Interviewer: The target is an Immunity protein 63 domain-containing protein: MGTSIKEIQLLVFQLGDKIDAPHNSTRIFDSSPQNGKPHLEIKGEEFHYICEERGLVICKNKTNNIDELLYWIFQDISFEMALDYEYKNRIKNQDSRIILFSKQLEILQKISEKWKLKRQHEINEILKFNPFK

The starting binder is a nanobody: QVQLQESGGGLVQAGGSLRLSCAVSGSDFIIYLMGWYRQAPGKQREFVASIRRDGGTVYRDSVKGRFTISRDNAKNTVYLQMNSLKPEDTAVYYCNARGSKSWSLVGSEDYWGQGTQVTVSS

Structure prediction before any mutation:
């Protein structure tokens, strides 16, 4: 018996409250809104996390691990929150990714040390090839 | 390259309205966030309003209820409806778009317009 989208939605609302996520940002779509925002399809025990725009699949990730799915969801939510934060608190002549990445990690730490460390590792890999300017 | 073109600025009396537009052209970039900043003479550029692809908005407190940001994703255009304008709103208004070649936001970049002057006389 697999996990339903409704059950995932309730868990995402619960976790989103811990980070004060805008309620609209925590909505899980079960069909594509066609604006790059991901939607979730459940096929048996697999979670398919798909983003589309103008009829094209931009990204597609699949897993049978609910923790990995929740990471993708909250990586997106935390990034959106961090993007809004950086945009409002921009520092002139500073690489905007400094505030953006720092805020995203701060947000993730409030709900999962594991997810924060995973994102930190991903950020370190990004910076290896695209250092701060 | 991504180019931003602002329009709609001008001179208006206090209490009046203006509508700014900013069109984004020239790239296959995914534009995640669009918005407006403003800069008055001798002051730092400050945030005014932003709108995400999904329609989520953020406003500077001093413009809430007076300014409305919207976007047309098909045209890659953002609008700022400015009502009940005050002399304190006088500034050059700059459009900003933040985008990337991929949804993963790797290499996310900012793009700026050249600005449009808004002058509110008392």
């Amino acid at each position: 018996m697999g996990t339903s989208i409704k059950e995932i939605q309730l868990l995402v609302f619960q976790l989103g409250d811990k980070i004060d996520a805008p309620h609209n940002s925590t909505r899980i779509f079960d069909s594509s809104p066609q604006n790059g925002k991901p939607h979730l399809e459940i096929k048996g025990e697999e979670f398919h996390y798909i983003c589309e725009e103008r009829g094209l699949v931009i990204c597609k990730n699949k897993t049978n691990n609910i923790d990995e799915l929740l990471y993708w969801i909250f990586q997106d939510i935390s990034f959106e929150m961090a993007l809004d934060y950086e945009y409002k608190n921009r520092i002139k002549n500073q690489d905007s990714r400094i505030i953006l990445f720092s805020k995203q990690l701060e947000i993730l730490q409030k709900i999962s040390e594991k997810w924060k460390l995973k994102r930190q590792h991903e950020i370190n890999e990004i910076l290896k090839f695209n250092p701060f300017k | 390259q991504v180019q931003l073109q602002e329009s709609g600025g001008g001179l208006v009396q206090a209490g009046g309205s203006l509508r700014l537009s900013c069109a984004v052209s020239g790239s296959d970039f995914i534009i995640y966030l669009m918005g407006w900043y403003r800069q008055a003479p001798g002051k730092q550029r400050e945030f005014v309003a932003s709108i995400r692809r999904d329609g989520g908005t953020v406003y500077r407190d001093s413009v809430k209820g007076r300014f409305t940001i919207s976007r047309d994703n098909a045209k890659n255009t953002v609008y700022l409806q400015m009502n009940s304008l005050k002399p304190e709103d006088t500034a050059v208004y700059y459009c900003n778009a933040r985008g990337s070649k991929s949804w993963s936001l790797v290499g996310s970049e900012d793009y700026w317009g050249q600005g449009t002057q808004v002058t509110v006389s008392s």

Where do they meet?

Designer: Mainly along the target helix bearing Phe79, Leu83, Asp84 and Tyr87, with Glu53, Arg90 and Ile126 around it. The complexes are models, and every outcome is predicted rather than measured. Numbering runs sequentially along each chain, without an antibody scheme. Each design builds on the best so far, the reference.

Interviewer: L33A shortens a CDR1 leucine resting on target Leu83 and Tyr87. Does it bind more tightly than the start?

Designer: Yes, far more tightly in the prediction, and it becomes the reference. Ala33 keeps Tyr87 but releases Leu83, and binder Asn96 loses some contact with Tyr87. Lost contacts don't explain a gain; perhaps leucine crowds the helix.

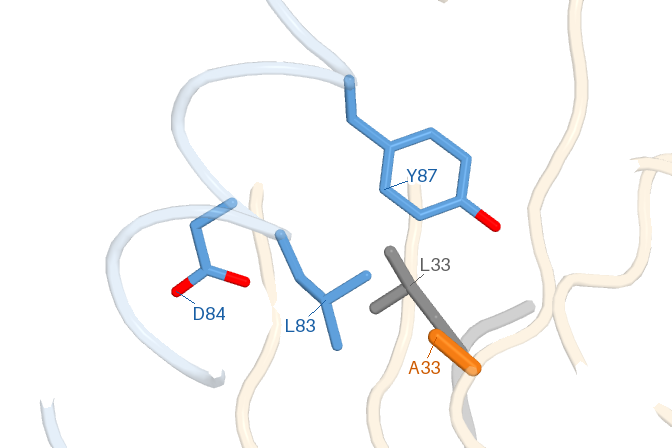
L33A beside target Leu83, Asp84 and Tyr87, with the old side chain gray, the new orange and target residues blue. Throughout, dashed lines are the polar contacts of just the one model drawn; some don't hold up in repeat predictions, and the text doesn't count them.

Interviewer: S50T and N96D change binder residues that respectively pack against and hydrogen-bond to target Tyr87. True or false: binding stays about equal?

Designer: False; predicted binding is worse. Thr50 still meets Tyr87, but Asp96 has no stable partner. The lost hydrogen bond may matter, though neither mutation is isolated.

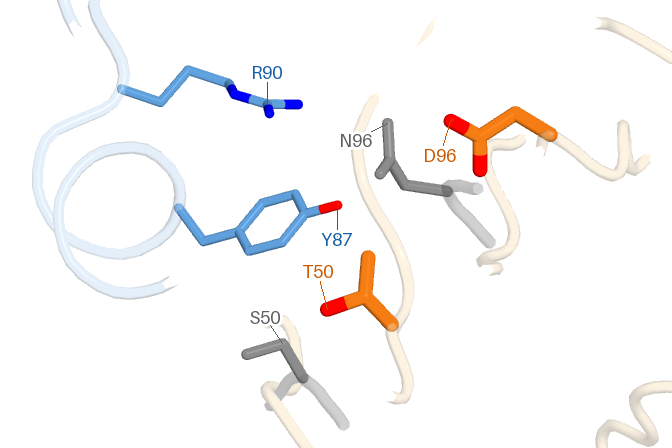
S50T and N96D near target Tyr87 and Arg90.

Interviewer: Binder Arg98 touches target Leu83, Tyr87 and Ser96 and pairs with Glu86; binder Val106 contacts Phe79 and Arg119. Does R98E with V106R reduce affinity?

Designer: Yes, predicted affinity drops sharply, and no reliable pose emerges. Glutamate may repel target Glu86, and arginine may repel target Arg119.

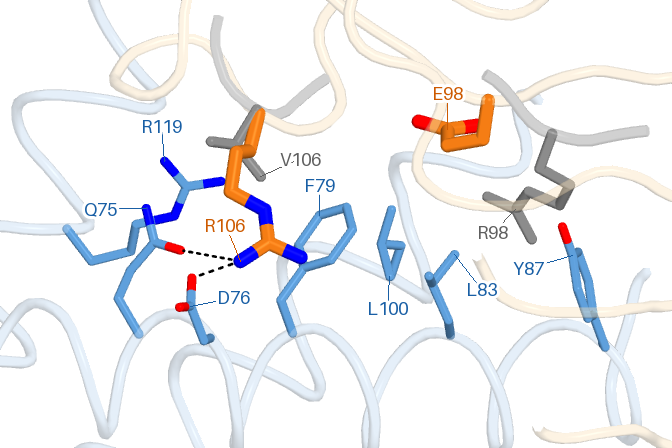
R98E and V106R with target Phe79, Leu83, Tyr87 and Arg119.

Interviewer: Consider S50W, R52G, V58I and V106L. On the target, the serine meets Tyr87, the arginine forms a salt bridge with Asp84, and the valines touch Lys88 and Phe79 respectively. Improvement or regression?

Designer: A large predicted regression, without a dependable pose. Glycine cannot make that salt bridge, and tryptophan may be too bulky beside Tyr87.

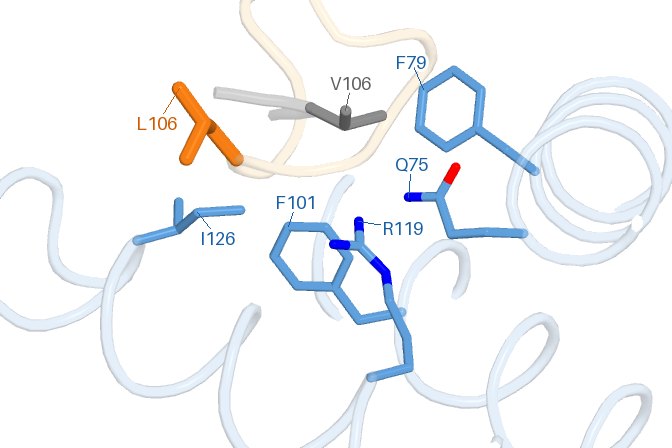
V106L overlaid on the earlier pose, near target Phe79, Arg119 and Ile126.

Interviewer: Take Y32L, G99D, V106P and G107Y. Binder Tyr32 and Val106 lean on target Phe79, Gly99 has no regular partner, and Gly107 grazes target Phe101 and Ile126. Weaker or stronger?

Designer: Stronger, the models suggest, so all four carry forward. Tyr107 lies against target Arg97, Phe101, Ile126 and Asn130, hydrogen-bonding to the last. Leu32 touches Phe79 and Leu83, Pro106 retains a backbone hydrogen bond to Arg119, and Asp99 stays unengaged. An aromatic ring filling empty space plausibly helps, but the credit belongs to the set.

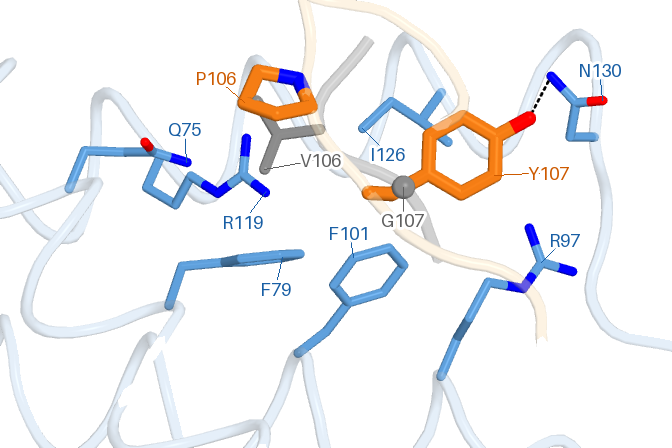
G107Y and V106P among target Arg97, Phe101, Arg119, Ile126 and Asn130.

Interviewer: Binder Asn96 hydrogen-bonds to target Tyr87, while Ser108 skims the target around Leu100. Does N96P with S108A bind more tightly than the reference?

Designer: No; computed binding is much weaker. The pose shifts, leaving Pro96 only brushing Tyr87 and Ala108 brushing target Asp95 and Ser96. Proline cannot donate a hydrogen bond and may distort the base of CDR3.

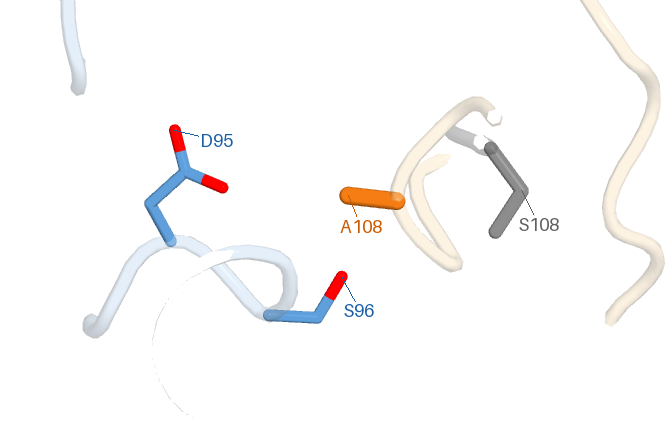
S108A near target Asp95 and Ser96, with the old binder overlaid on the new pose.

Interviewer: Now L32I, D54E, Y107E and D110N. The leucine covers target Phe79 and Leu83, the tyrosine covers Phe101 and Ile126, and the aspartates pair with Lys37 and Arg90. Is it true that binding stays level?

Designer: No, it is predicted to be far worse, with no trustworthy pose. Putting glutamate against that hydrophobic patch and neutralizing Arg90's partner could both hurt.

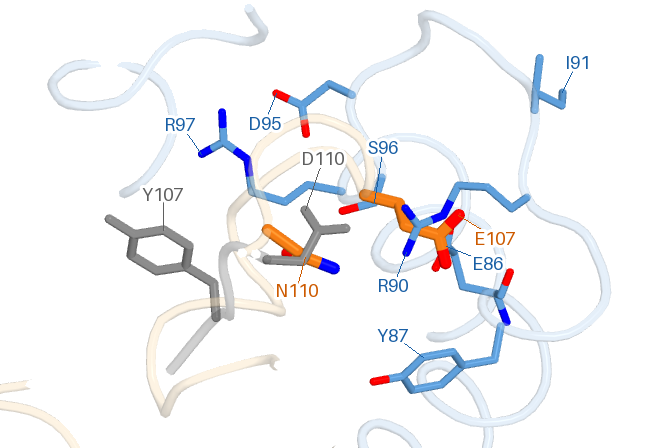
Y107E and D110N overlaid on the earlier pose, near target Arg90, Ser96 and Arg97.

Interviewer: Binder Ile30 contacts target Ile58, Ala33 and Asn96 hold target Tyr87, and Ser108 hardly engages. Do I30A, A33P, N96A and S108Y reduce affinity?

Designer: Yes, expected affinity falls steeply. Without a credible pose the cause is uncertain, but the alanines remove interacting groups, and proline may bend CDR1.

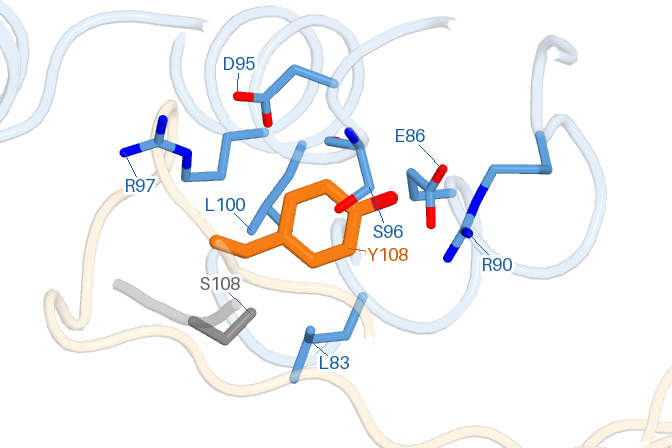
S108Y overlaid on the earlier pose, near target Leu83, Arg97 and Leu100.

Interviewer: L32I and S108R replace the leucine on target Phe79 and Leu83 and that lightly engaged serine. Improvement or regression?

Designer: Neither; predicted binding is on par, and the reference stays. Ile32 keeps Phe79, while Arg108 just reaches target Arg97. Binder Ala33 and Arg52 pick up Leu83, possibly compensating.

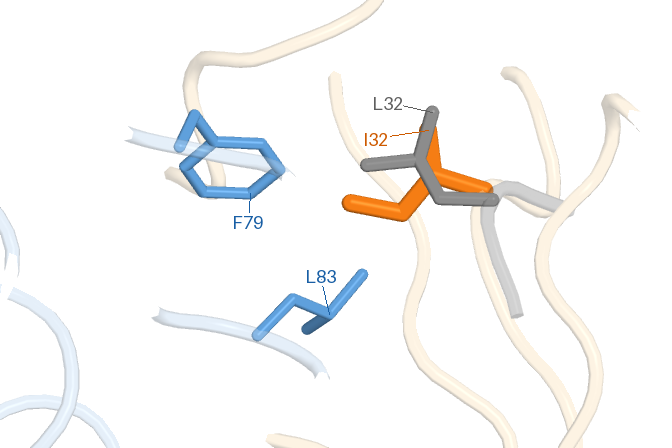
L32I beside target Phe79 and Leu83.

Interviewer: What about M34F, S50L, W103L and P106Q? The methionine grazes target Tyr87, the serine rests on it, the tryptophan meets Ile58, and the proline's backbone bonds to Arg119. Weaker or stronger?

Designer: Much weaker, by prediction, and the binder shifts. Phe34 still grazes Tyr87, Leu50 adds target Asp84, and Gln106 bonds to target Asn130. Leu103 leaves Ile58 and scarcely reaches target Gln75. Losing tryptophan's broad face may loosen CDR3.

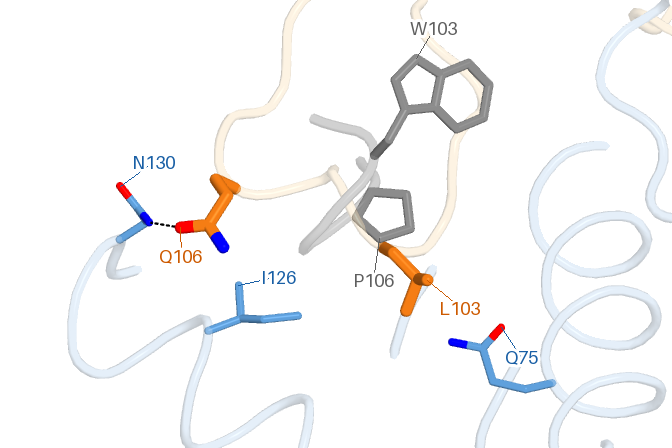
P106Q and W103L near target Gln75, Ile126 and Asn130, with the old binder overlaid on the new pose.

Interviewer: Binder Asp54 pairs with target Lys37, Asn96 bonds to Tyr87, Tyr107 covers the Phe101 patch, and Ser108 contributes little contact. Do D54E, N96D, Y107T and S108N tighten binding?

Designer: No; modelled binding is weaker. Asp96 keeps Tyr87 and gains a salt bridge to target Arg90, but Glu54 loses Lys37, Thr107 disengages, and Asn108 merely skims target Lys133. The losses probably outweigh the new bridge.

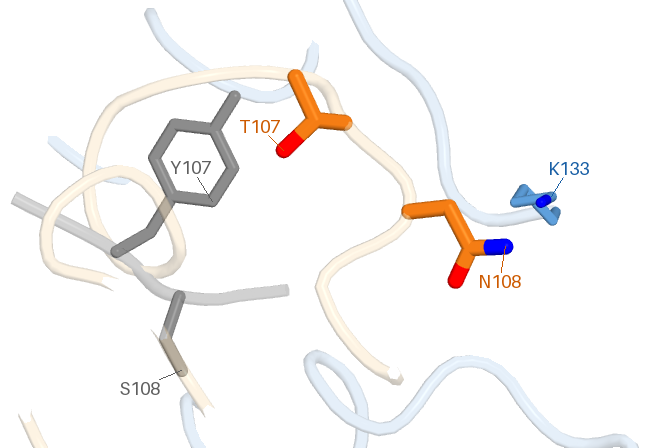
Y107T and S108N near target Lys133, with the old binder overlaid on the new pose.

Interviewer: R53S and D54P replace CDR2 residues paired with target Glu53 and Lys37; the arginine also bonds to Asn35's backbone. True or false: this design matches the reference?

Designer: False; it is predicted to bind worse. Ser53 hardly reaches Asn35, and Pro54 sits against Asn35 and Lys37. A new salt bridge from binder Arg52 to target Glu80 apparently cannot replace the lost pairings.

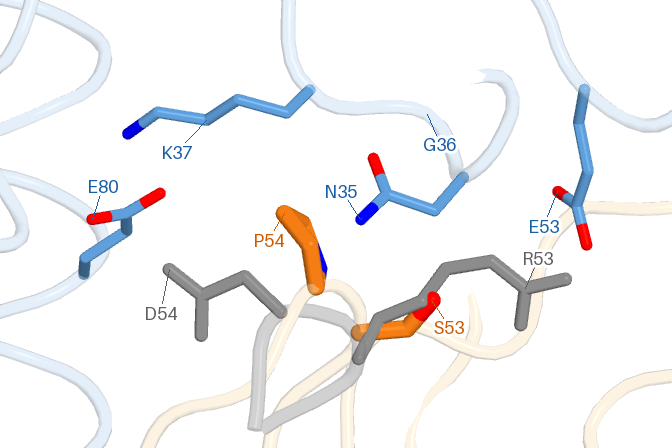
R53S and D54P near target Asn35, Lys37, Glu53 and Glu80.

Interviewer: Binder Arg98 spans target Leu83 and Tyr87 and pairs with Glu86, while Ser108 remains peripheral. Does R98V with S108A reduce affinity?

Designer: Yes, computed affinity decreases. Val98 keeps only Tyr87, and Ala108 makes faint contact. Valine likely lacks the reach and charge that suit this spot.

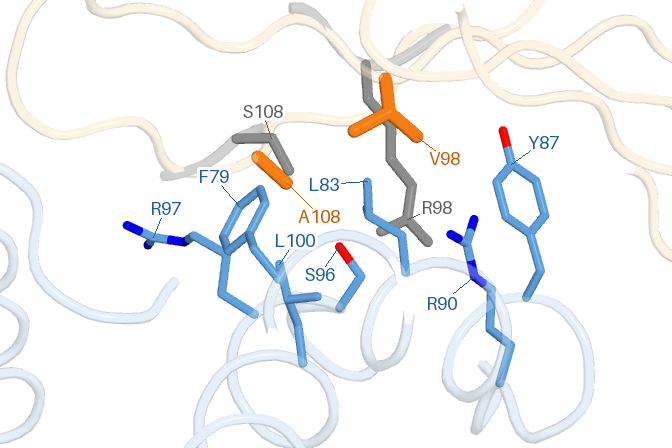
R98V and S108A near target Leu83, Tyr87, Arg97 and Leu100.

Interviewer: Consider L32Q, G35L, R53Y and D54M. The leucine touches target Phe79 and Leu83, the glycine skirts Tyr87, and the charged pair holds Glu53 and Lys37. Improvement or regression?

Designer: A large predicted regression, with no convincing pose. Neutral replacements cannot make those salt bridges, and binder Leu35 may crowd Tyr87.

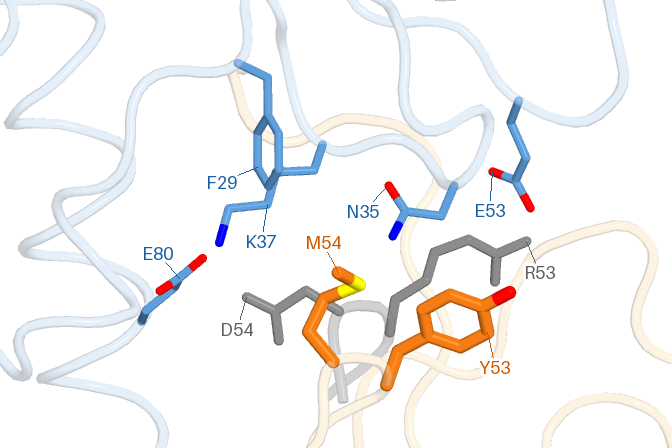
R53Y and D54M with target Asn35, Lys37, Glu53 and Glu80.

Interviewer: R98K and P106L change the arginine paired with target Glu86 and the proline whose backbone bonds to target Arg119. Weaker or stronger?

Designer: Stronger, the prediction says, making this the reference. Lys98 retains Glu86 and packing against target Leu83 and Tyr87; Leu106 loses the backbone bond and grazes target Asn130. Binder Gly35 gains a backbone hydrogen bond to Tyr87, and Ile30 moves from target Ile58 to Asn35 and Glu53. These exchanges don't clearly explain the gain.

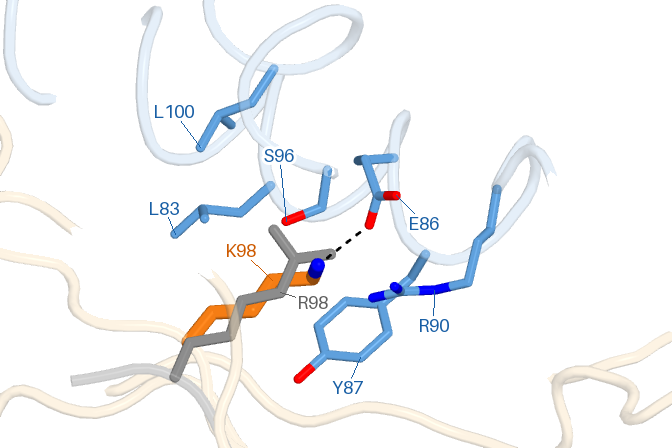
R98K beside target Leu83, Glu86, Tyr87 and Arg90.

Interviewer: Which design is best overall?

Designer: That one, predicted to bind far better than the start. It carries Y32L, L33A, R98K, G99D, V106L and G107Y: QVQLQESGGGLVQAGGSLRLSCAVSGSDFIILAMGWYRQAPGKQREFVASIRRDGGTVYRDSVKGRFTISRDNAKNTVYLQMNSLKPEDTAVYYCNAKDSKSWSLLYSEDYWGQGTQVTVSS

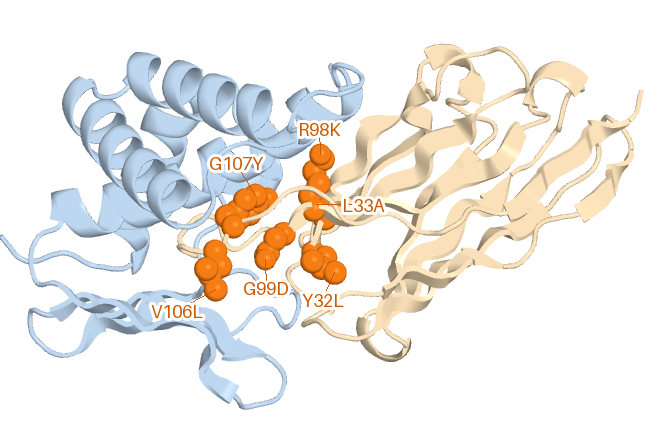
The final complex, with the target pale blue, the binder pale orange and changed side chains as orange spheres.

Interviewer: What does this target want from a binder?

Designer: The predictions favor a snug fit around target Tyr87: small binder residues at 33, 35 and 50, aromatic Tyr37 and Phe47, and hydrogen-bonding Asn96. Only Ala33's benefit is isolated; the rest is inferred from contacts and grouped mutations.

They also favor aromatics in CDR3, with Trp103 on target Ile58 and Tyr107 on target Phe101 and Ile126. A long, positive side chain at binder 98 suits target Glu86, while binder Arg52, Arg53, Asp54 and Asp110 meet charged parts of the target. Designs that strip those charges or rings, add bulk beside Tyr87, or put proline at binder 33 or 96 are predicted to fare worse.